Target, the DRBM domain of Ribonuclease 3 from Pseudomonas putida: DPKTRLQEFLQSRSCELPRYEVVDIQGEPHCRTFFVECEVVLLNNKSRGQGVSRRIAEQVAAASALIALGV

Starting nanobody, numbered sequentially along the chain: QLQLQESGPGLVKPSETLSLTCTVSGGSVSNSWYAWGWIRQPPGKGLEWIGHIAFGGYTKYNPSLENRVTISVDTSKNQFSLKLSSVTAADTAVYYCARGTLTVSGGARFDVRGQGTLVTVSS

This is the structural model for those sequences.
Amino acid sequence: DPKTRLQEFLQSRSCELPRYEVVDIQGEPHCRTFFVECEVVLLNNKSRGQGVSRRIAEQVAAASALIALGV
Amino acid sequence: QLQLQESGPGLVKPSETLSLTCTVSGGSVSNSWYAWGWIRQPPGKGLEWIGHIAFGGYTKYNPSLENRVTISVDTSKNQFSLKLSSVTAADTAVYYCARGTLTVSGGARFDVRGQGTLVTVSS
């Protein structure tokens, strides 16, 4: 679970937890895409993820942050 | 409507560098909600993911190729590119550029693909 991995990594470095924000939702009610930004203090840019649910979009944003962090 | 078009030499000599460019129209290569990547299909075989570049310029490459691959973006030309060094006949394939979204595993799920360009590695 990339959200859990990101949280554990940041805690091991004594950093704030990641902050997630839904910044857009697109599509029809039965086929929506959620757009999430994830803010991590160790990164200069918010990571981004999208998916069919808020949870999936947050997981993708977390996975993207982990790639940027090299973990 | 987003369109992707591969360009580059169709014939490359062994040991040289394969260099391809993908021109993006109807969208922006700077759109950090997406990943921009390359896949290939060797003759008679399935599709093989080469790699992608995502937000912040971060790349992920197929481990079997990673020491020979560079993917980069030129925002001024709205293009992204592939360089594959030290090619052999095993690198002969149809090469496709693609746009996709990142997955929870850190890979990419491509949803728009170019027409493909055949690159032959031959003396």

The structures and effects described here are computed from a model, so they are plausible predictions that no measurement has confirmed.

## Variant 1: Tyr58Phe, Thr101Lys

What happens when the starting nanobody loses a hydroxyl through Tyr58Phe in CDR2 and gains a charge through Thr101Lys in CDR3?

Result: Predicted affinity is essentially unchanged, and the starting design remains the current lead. Like the residues they replace, Phe58 rests on target Ala68 and Lys101 on target Gln50, which suggests that the hydroxyl is dispensable. Elsewhere, binder Phe55 trades target Ser64 for Asn45, and binder Val104 leaves target Val60.

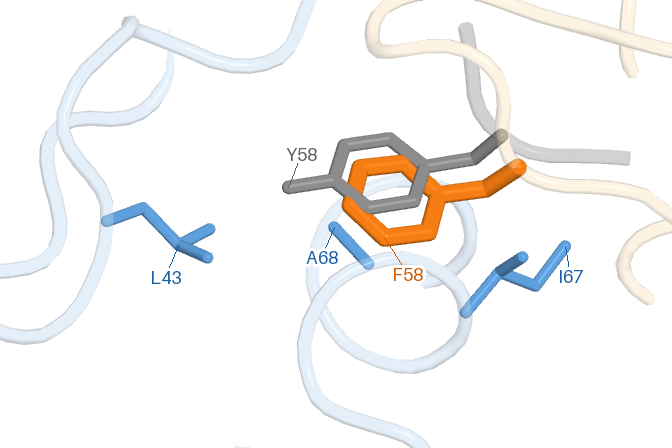
Tyr58Phe, with the old side chain in gray, the new one in orange, and target Leu43, Ile67 and Ala68 in blue. Each close-up shows one of several predicted models, with close polar atoms joined by dashes; the description keeps to bonds found in a majority of the models.

## Variant 2: Trp33Phe, Leu102Val

How does the binder respond to smaller side chains, with Trp33Phe in CDR1 and Leu102Val in CDR3?

Result: The pair is predicted to impair binding. In the current lead, Trp33 lies across target strand residues Val23, Phe35, Val36, Glu37, Arg48 and Gly49 and makes a backbone hydrogen bond to Gln50, while binder Leu102 only grazes target Val60 and Ser64. The variant cannot be placed reliably, but a smaller ring probably covers less of those strands.

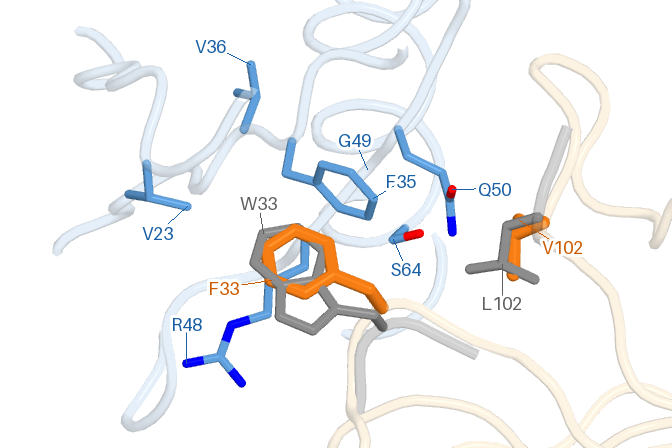
Trp33Phe and Leu102Val, with target Val23, Phe35, Arg48, Gln50 and Ser64.

## Variant 3: Trp33Phe, Tyr58Lys

What if Trp33Phe is paired with Tyr58Lys instead?

Result: This is also a poorer predicted binder than the current lead. It replaces both the indole on the target's strands and the ring on target Ala68. With no dependable structure for the variant, the cost cannot be divided between them.

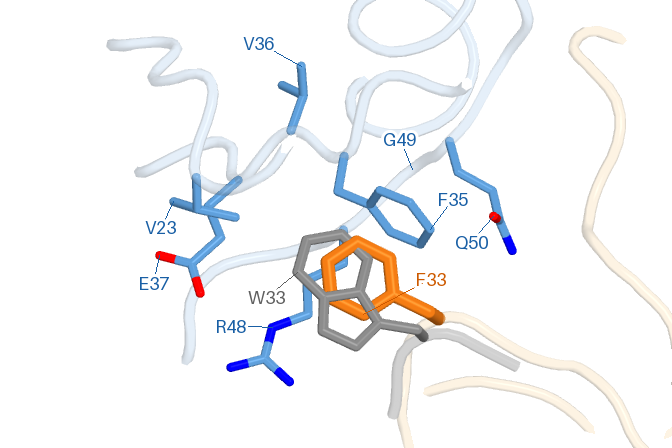
Trp33Phe beside target Val23, Phe35, Glu37 and Arg48.

## Variant 4: Trp33Phe, Tyr58Phe, Leu102Ile

Trp33Phe, Tyr58Phe and Leu102Ile each stay within a chemical family, so what do they do together?

Result: Predicted affinity decreases. The model settles on no clear arrangement to replace the old contacts with the target's strands, Ala68, Val60 and Ser64. Phe58 is tolerated in variant 1, and the recurring Trp33Phe is the likeliest cause, though it is never tested alone.

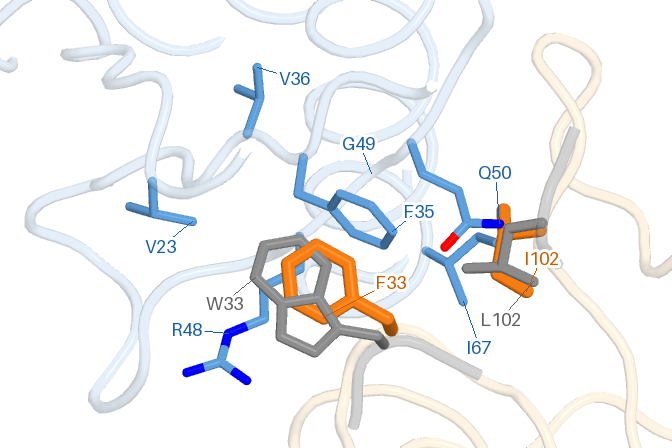
Trp33Phe and Leu102Ile, with target Phe35, Arg48, Gln50 and Ile67.

## Variant 5: Phe55His, Tyr58Lys

What follows from making CDR2 more polar with Phe55His and Tyr58Lys?

Result: The calculation strongly disfavors the pair. In the current lead, Phe55 sits against target Ser47 and Ser64, and binder Tyr58 against target Ala68. The new contacts are uncertain, but a charged lysine seems a poor partner for alanine's methyl group.

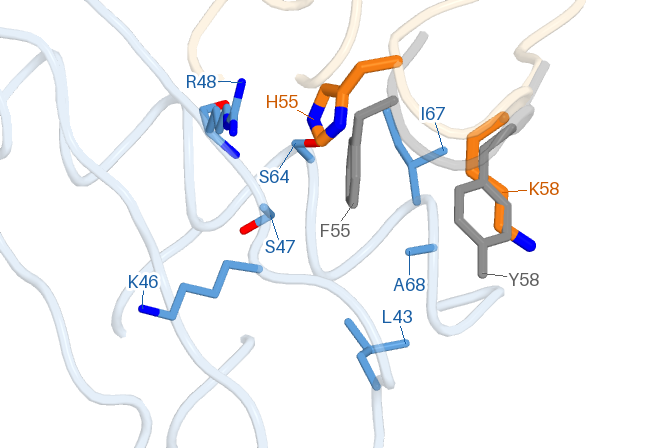
Phe55His and Tyr58Lys near target Ser47, Ser64, Ile67 and Ala68.

## Variant 6: Tyr58Glu, Thr103Lys

And the opposite charge, Tyr58Glu, together with Thr103Lys in CDR3?

Result: Predicted affinity falls sharply. The ring on target Ala68 is gone, and lysine replaces a threonine that lightly brushes target Val60 and Ala63. No reliable complex emerges, perhaps because these nonpolar helix residues cannot compensate either charge for shedding water.

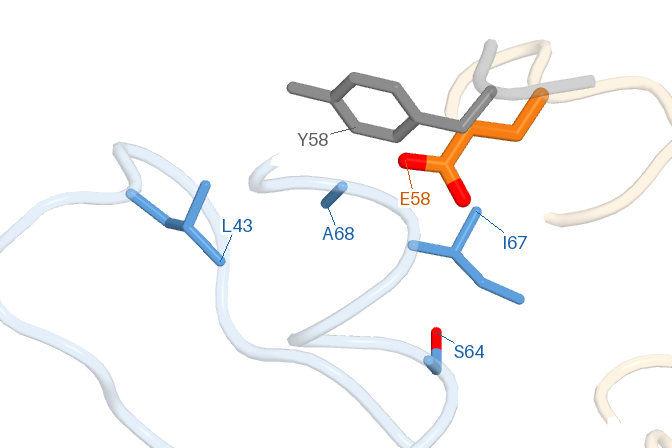
Tyr58Glu with target Leu43, Ser64, Ile67 and Ala68.

## Variant 7: Tyr58His, Val104Leu

How do a polar ring, Tyr58His, and a longer CDR3 side chain, Val104Leu, fare?

Result: They make a much poorer predicted binder. The original Val104 fits against target Gln59 and Val60. Leucine may crowd that spot, or histidine may suit target Ala68 less well than tyrosine does; the variant's placement is too uncertain to decide.

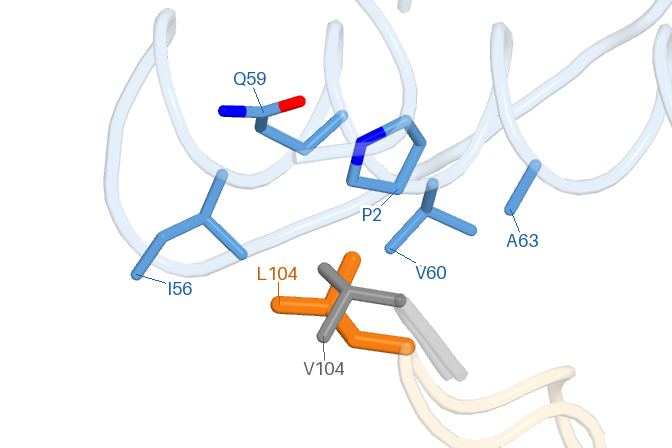
Val104Leu among target Pro2, Ile56, Gln59, Val60 and Ala63.

## Variant 8: Ala54Phe, Phe55Asn

What if Ala54Phe and Phe55Asn shift a CDR2 ring back by one position?

Result: The shift is predicted to improve binding, and both substitutions enter the current lead. Ala54 has no steady partner, whereas Phe54 reaches target Ser64 and Ile67. Asn55 replaces the old ring's packing on target Ser47 and Ser64 with a hydrogen bond to Ser64. Matching a ring to isoleucine and an amide to serine plausibly outweighs binder Val104 losing target Val60.

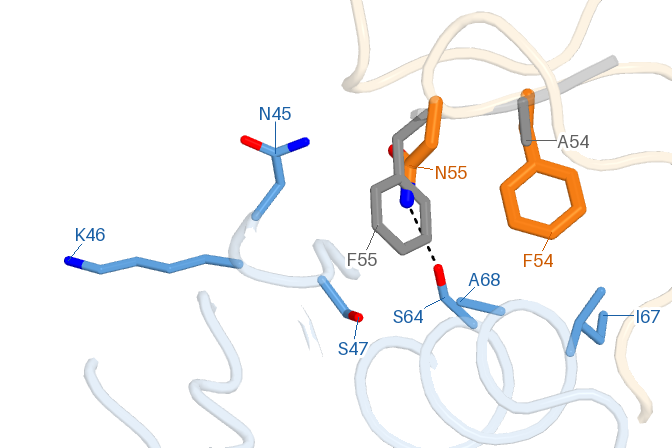
Ala54Phe and Phe55Asn, with target Ser47, Ser64, Ile67 and Ala68.

## Variant 9: Trp33Met, Leu102Ile

What comes of a flexible side chain, Trp33Met, alongside the altered branching of Leu102Ile?

Result: Predicted affinity decreases greatly. In the current lead, Trp33 spans the target's strands and Leu102 now leans on target Ser64. The model cannot position the variant with confidence. Methionine is nonpolar but has no broad, flat face, so hydrophobicity alone may be insufficient here.

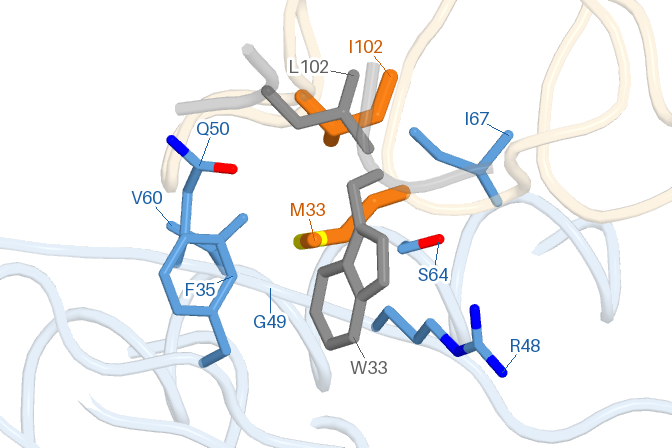
Trp33Met and Leu102Ile, with target Phe35, Arg48, Val60 and Ser64.

## Variant 10: Ser32Ala, Phe54Pro

What do Ser32Ala in CDR1 and Phe54Pro in CDR2 do to the current lead?

Result: They are disfavored by the calculation. Ala32 still touches target Arg48 but loses serine's hydrogen bond to it, and Pro54 keeps none of the ring's contact with target Ser64 and Ile67. Either loss could contribute.

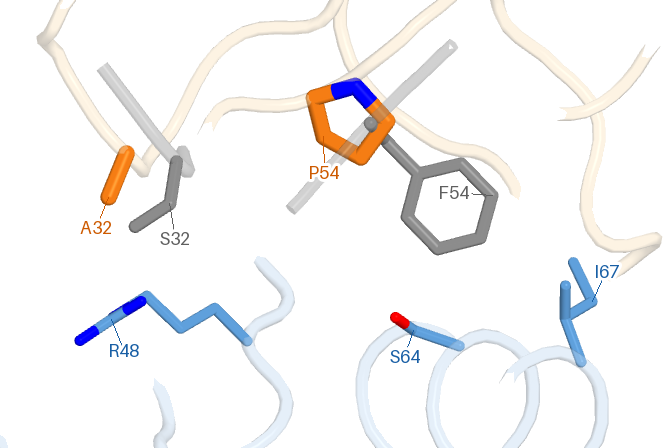
Ser32Ala and Phe54Pro, with target Arg48, Ser64 and Ile67.

## Variant 11: Phe54Ser, Asn55Phe, Arg109Tyr

What if Phe54Ser and Asn55Phe return the ring to its first position, with Arg109Tyr added in CDR3?

Result: This is a poorer predicted binder. Phe55 lies against target Lys46, Ser47, Ser64 and Ala68, but the hydrogen bond to Ser64 disappears, and binder Ser54 finds no lasting partner. Binder position 109 has no steady contact either way. The ring appears more useful at 54, where it reaches target Ile67.

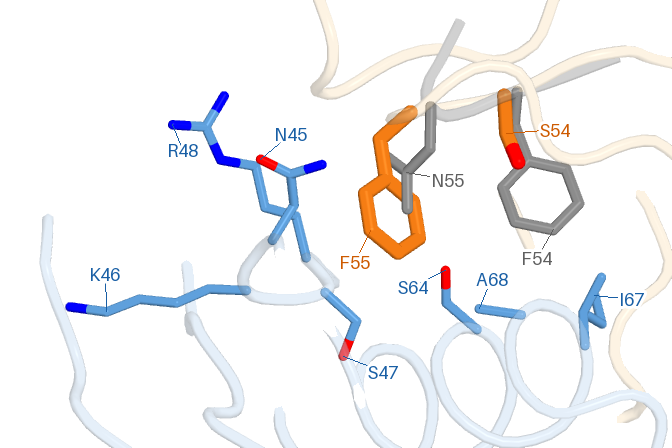
Phe54Ser and Asn55Phe, with target Lys46, Ser47, Ser64, Ile67 and Ala68.

## Variant 12: Ser32Gly, Thr101Ile

What is the effect of removing two hydroxyls through Ser32Gly and Thr101Ile?

Result: Predicted affinity increases, and both substitutions are carried forward. Gly32 only skims target Arg48, so serine's hydrogen bond looks expendable, which points toward Phe54Pro as the problem in variant 10. Ile101 meets target Gln50 as threonine does. Its larger nonpolar surface may cover the glutamine better, though the contacts alone do not explain the gain.

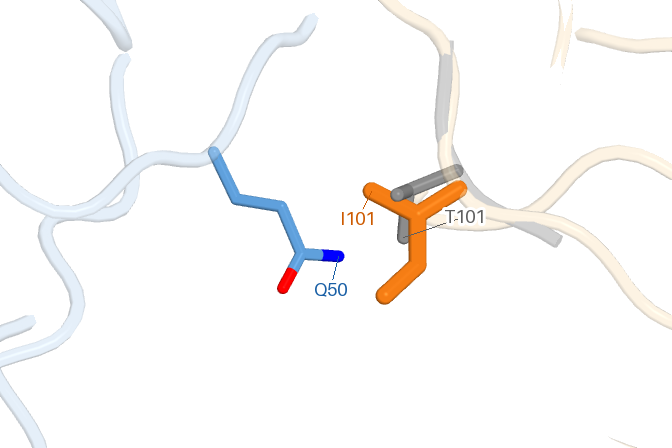
Thr101Ile beside target Gln50.

## Variant 13: Trp33Ser, Ile101Ser, Val104Tyr

How does the binder take a redistribution of bulk through Trp33Ser, Ile101Ser and Val104Tyr?

Result: The combination is predicted to impair binding severely. Serines would probably leave the target's strands, including Gln50, poorly covered, and tyrosine may be too large for valine's place on target Gln59. Both ideas are inferences, since the variant yields no trustworthy complex.

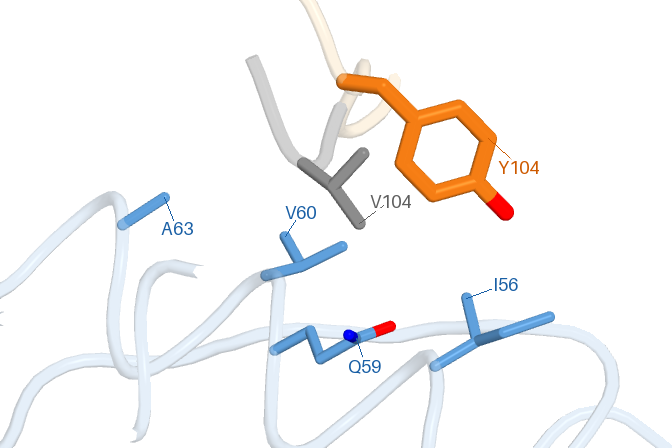
Val104Tyr, with the variant overlaid on the earlier design's pose, near target Ile56, Gln59, Val60 and Ala63.

## Variant 14: Gly32Trp, Trp33Asp, Val104Ala

What happens if Gly32Trp and Trp33Asp move the tryptophan next door while Val104Ala trims CDR3?

Result: Predicted affinity decreases. Asp33 keeps target Phe35 and the backbone hydrogen bond to Gln50 and forms a salt bridge with Arg48, but it gives up Val23, Val36, Glu37 and Gly49. Binder Trp32, like glycine, hardly reaches target Arg48. Ala104 touches target Gln59 and Val60, and binder Asn55 gains hydrogen bonds to target Asn45 and Ser47. These additions apparently cannot replace the indole's broad packing.

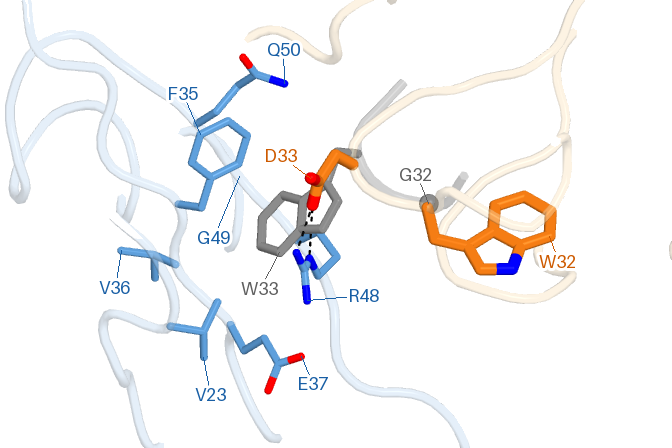
Gly32Trp and Trp33Asp, with target Val23, Phe35, Arg48 and Gln50.

## Variant 15: Tyr34Arg, Thr103Tyr

What about two lightly engaged positions, with Tyr34Arg in CDR1 and Thr103Tyr in CDR3?

Result: The variant is heavily disfavored by the calculation. Arg34 turns a faint contact with target Gln50 into a hydrogen bond, but binder Trp33 loses its backbone bond to that same residue. Tyr103 stays as marginal as threonine at target Val60 and Ala63. Binder Asn55 and Lys60 pick up target Ser47 and Ile67, respectively. The lost backbone bond may matter, but the contacts do not clearly explain so large a drop.

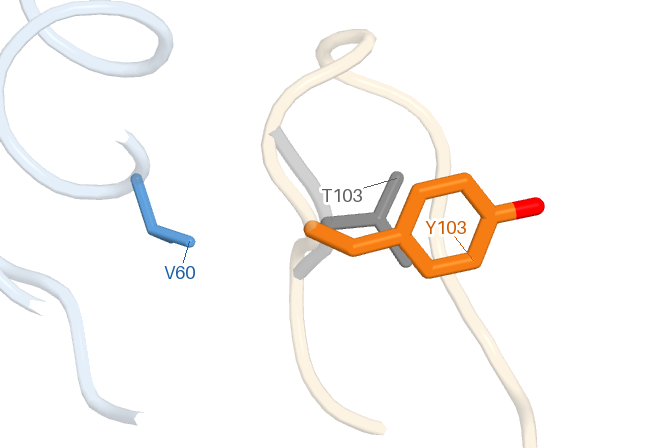
Thr103Tyr beside target Val60.

## Variant 16: Asn55Pro, Tyr58Phe, Gly106His

Where do Asn55Pro and Tyr58Phe in CDR2, joined by Gly106His in CDR3, take the design?

Result: It becomes a far poorer predicted binder, despite added packing. Phe58 reaches target Ile67 as well as Ala68, His106 presses on target Ala63 and Ile67 where glycine only brushes them, and binder Val104 regains target Val60. Pro55 loses asparagine's contacts with target Lys46, Ser47 and Ser64, which are faint by now. Adding proline or removing glycine may strain a loop in ways that contacts do not reveal.

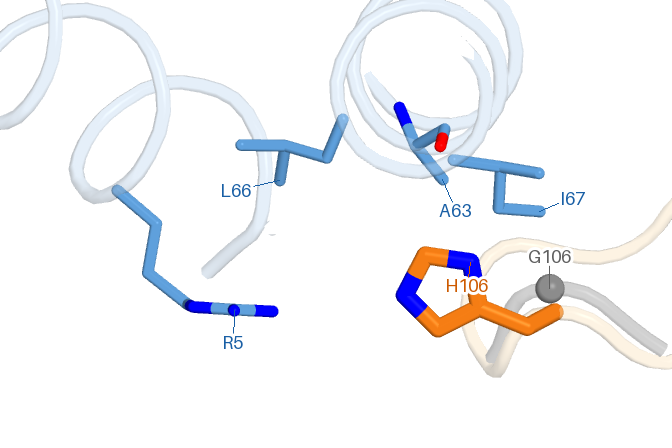
Gly106His with target Arg5, Ala63, Leu66 and Ile67.

## Variant 17: Tyr58Ile, Gly107Ser, Ala108Val

What does a branched side chain, Tyr58Ile, do alongside Gly107Ser and Ala108Val in CDR3?

Result: The calculation favors this variant, and all three substitutions join the current lead. Ile58 keeps target Ala68 and adds Ile67, an aliphatic match for this nonpolar patch. Binder Leu102 also settles onto target Val60, Ser64 and Ile67. Binder positions 107 and 108 have no steady target contact before or after, so any contribution from them is probably indirect, through loop shape.

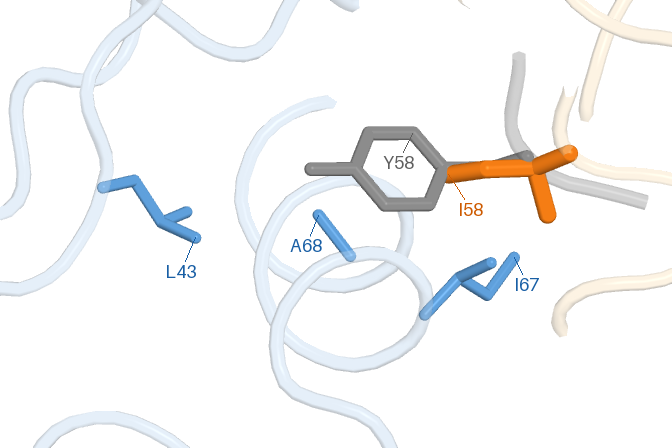
Tyr58Ile with target Leu43, Ile67 and Ala68.

## Variant 18: Leu102Gly, Gly106Tyr

What if CDR3 gives up one side chain through Leu102Gly and acquires another through Gly106Tyr?

Result: Predicted affinity drops steeply. Glycine cannot reproduce leucine's packing on target Val60, Ser64 and Ile67, and tyrosine may not fit where binder Gly106 skirts target Ala63 and Ile67. That would agree with variant 16, though here the binding geometry is unresolved.

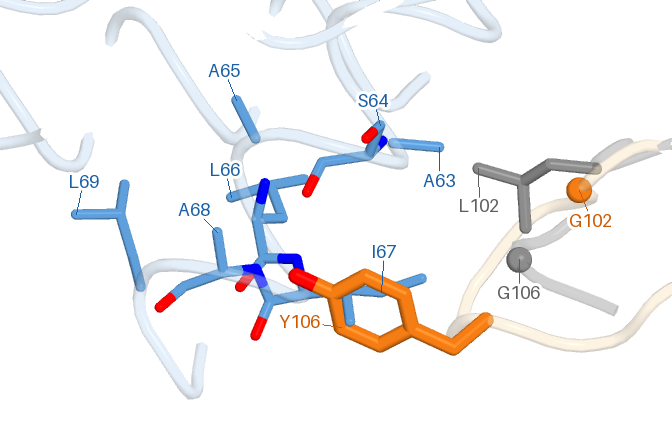
Leu102Gly and Gly106Tyr, with the variant overlaid on the earlier design's pose, near target Ala63, Ser64 and Ile67.

## Variant 19: Tyr34His, Val104Ser

How do the smaller, more polar side chains of Tyr34His and Val104Ser compare with the current lead?

Result: They are predicted to impair binding and are not kept. His34, like tyrosine, scarcely meets target Gln50. Ser104 retains target Gln59 but loses valine's contact with target Pro2, so reduced nonpolar packing is a reasonable explanation.

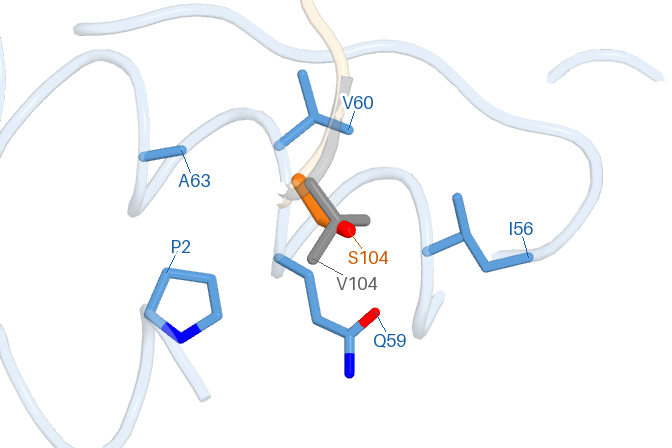
Val104Ser among target Pro2, Ile56, Gln59 and Val60.

## The resulting design

The best design is variant 17, a far better predicted binder than the start, with a confidently modelled interface. It carries Ser32Gly, Ala54Phe, Phe55Asn, Tyr58Ile, Thr101Ile, Gly107Ser and Ala108Val.

Its sequence: QLQLQESGPGLVKPSETLSLTCTVSGGSVSNGWYAWGWIRQPPGKGLEWIGHIFNGGITKYNPSLENRVTISVDTSKNQFSLKLSSVTAADTAVYYCARGILTVSGSVRFDVRGQGTLVTVSS

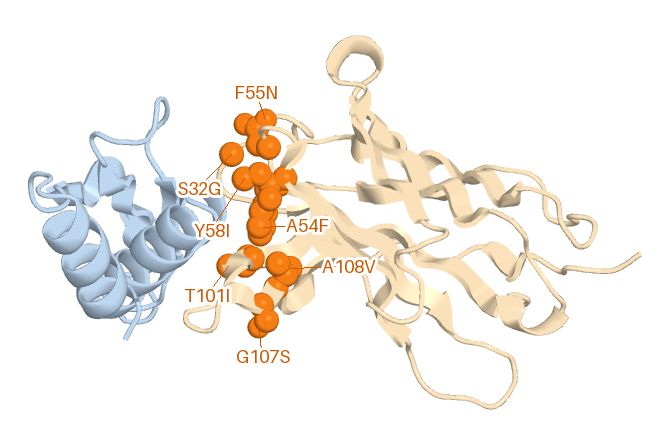
The whole final complex, with the target in pale blue, the binder in pale orange and side chains that differ from the start as orange spheres.

## What does this target want from a binder?

The predictions favor mostly nonpolar packing across the target's strands and the neighboring helix. On the strands, they favor the broad indole of binder Trp33, with its backbone hydrogen bond to target Gln50, and binder Ile101 against that same glutamine. On the helix, they favor an aromatic at binder position 54 against target Ile67, and branched aliphatic side chains nearby: Ile58 on target Ile67 and Ala68, Leu102 on target Val60, Ser64 and Ile67, and Val104 on target Gln59 and nearby Pro2.

The predictions disfavor variants that replace binder Trp33, remove the ring at 54 or the side chain at 102, put a charge or histidine at 58, or add bulk at 103, 104 or 106. Because the substitutions come in groups, each positional preference is an inference. Added hydrogen bonds or a salt bridge do not guarantee higher predicted affinity, particularly when they come at the expense of Trp33's contacts.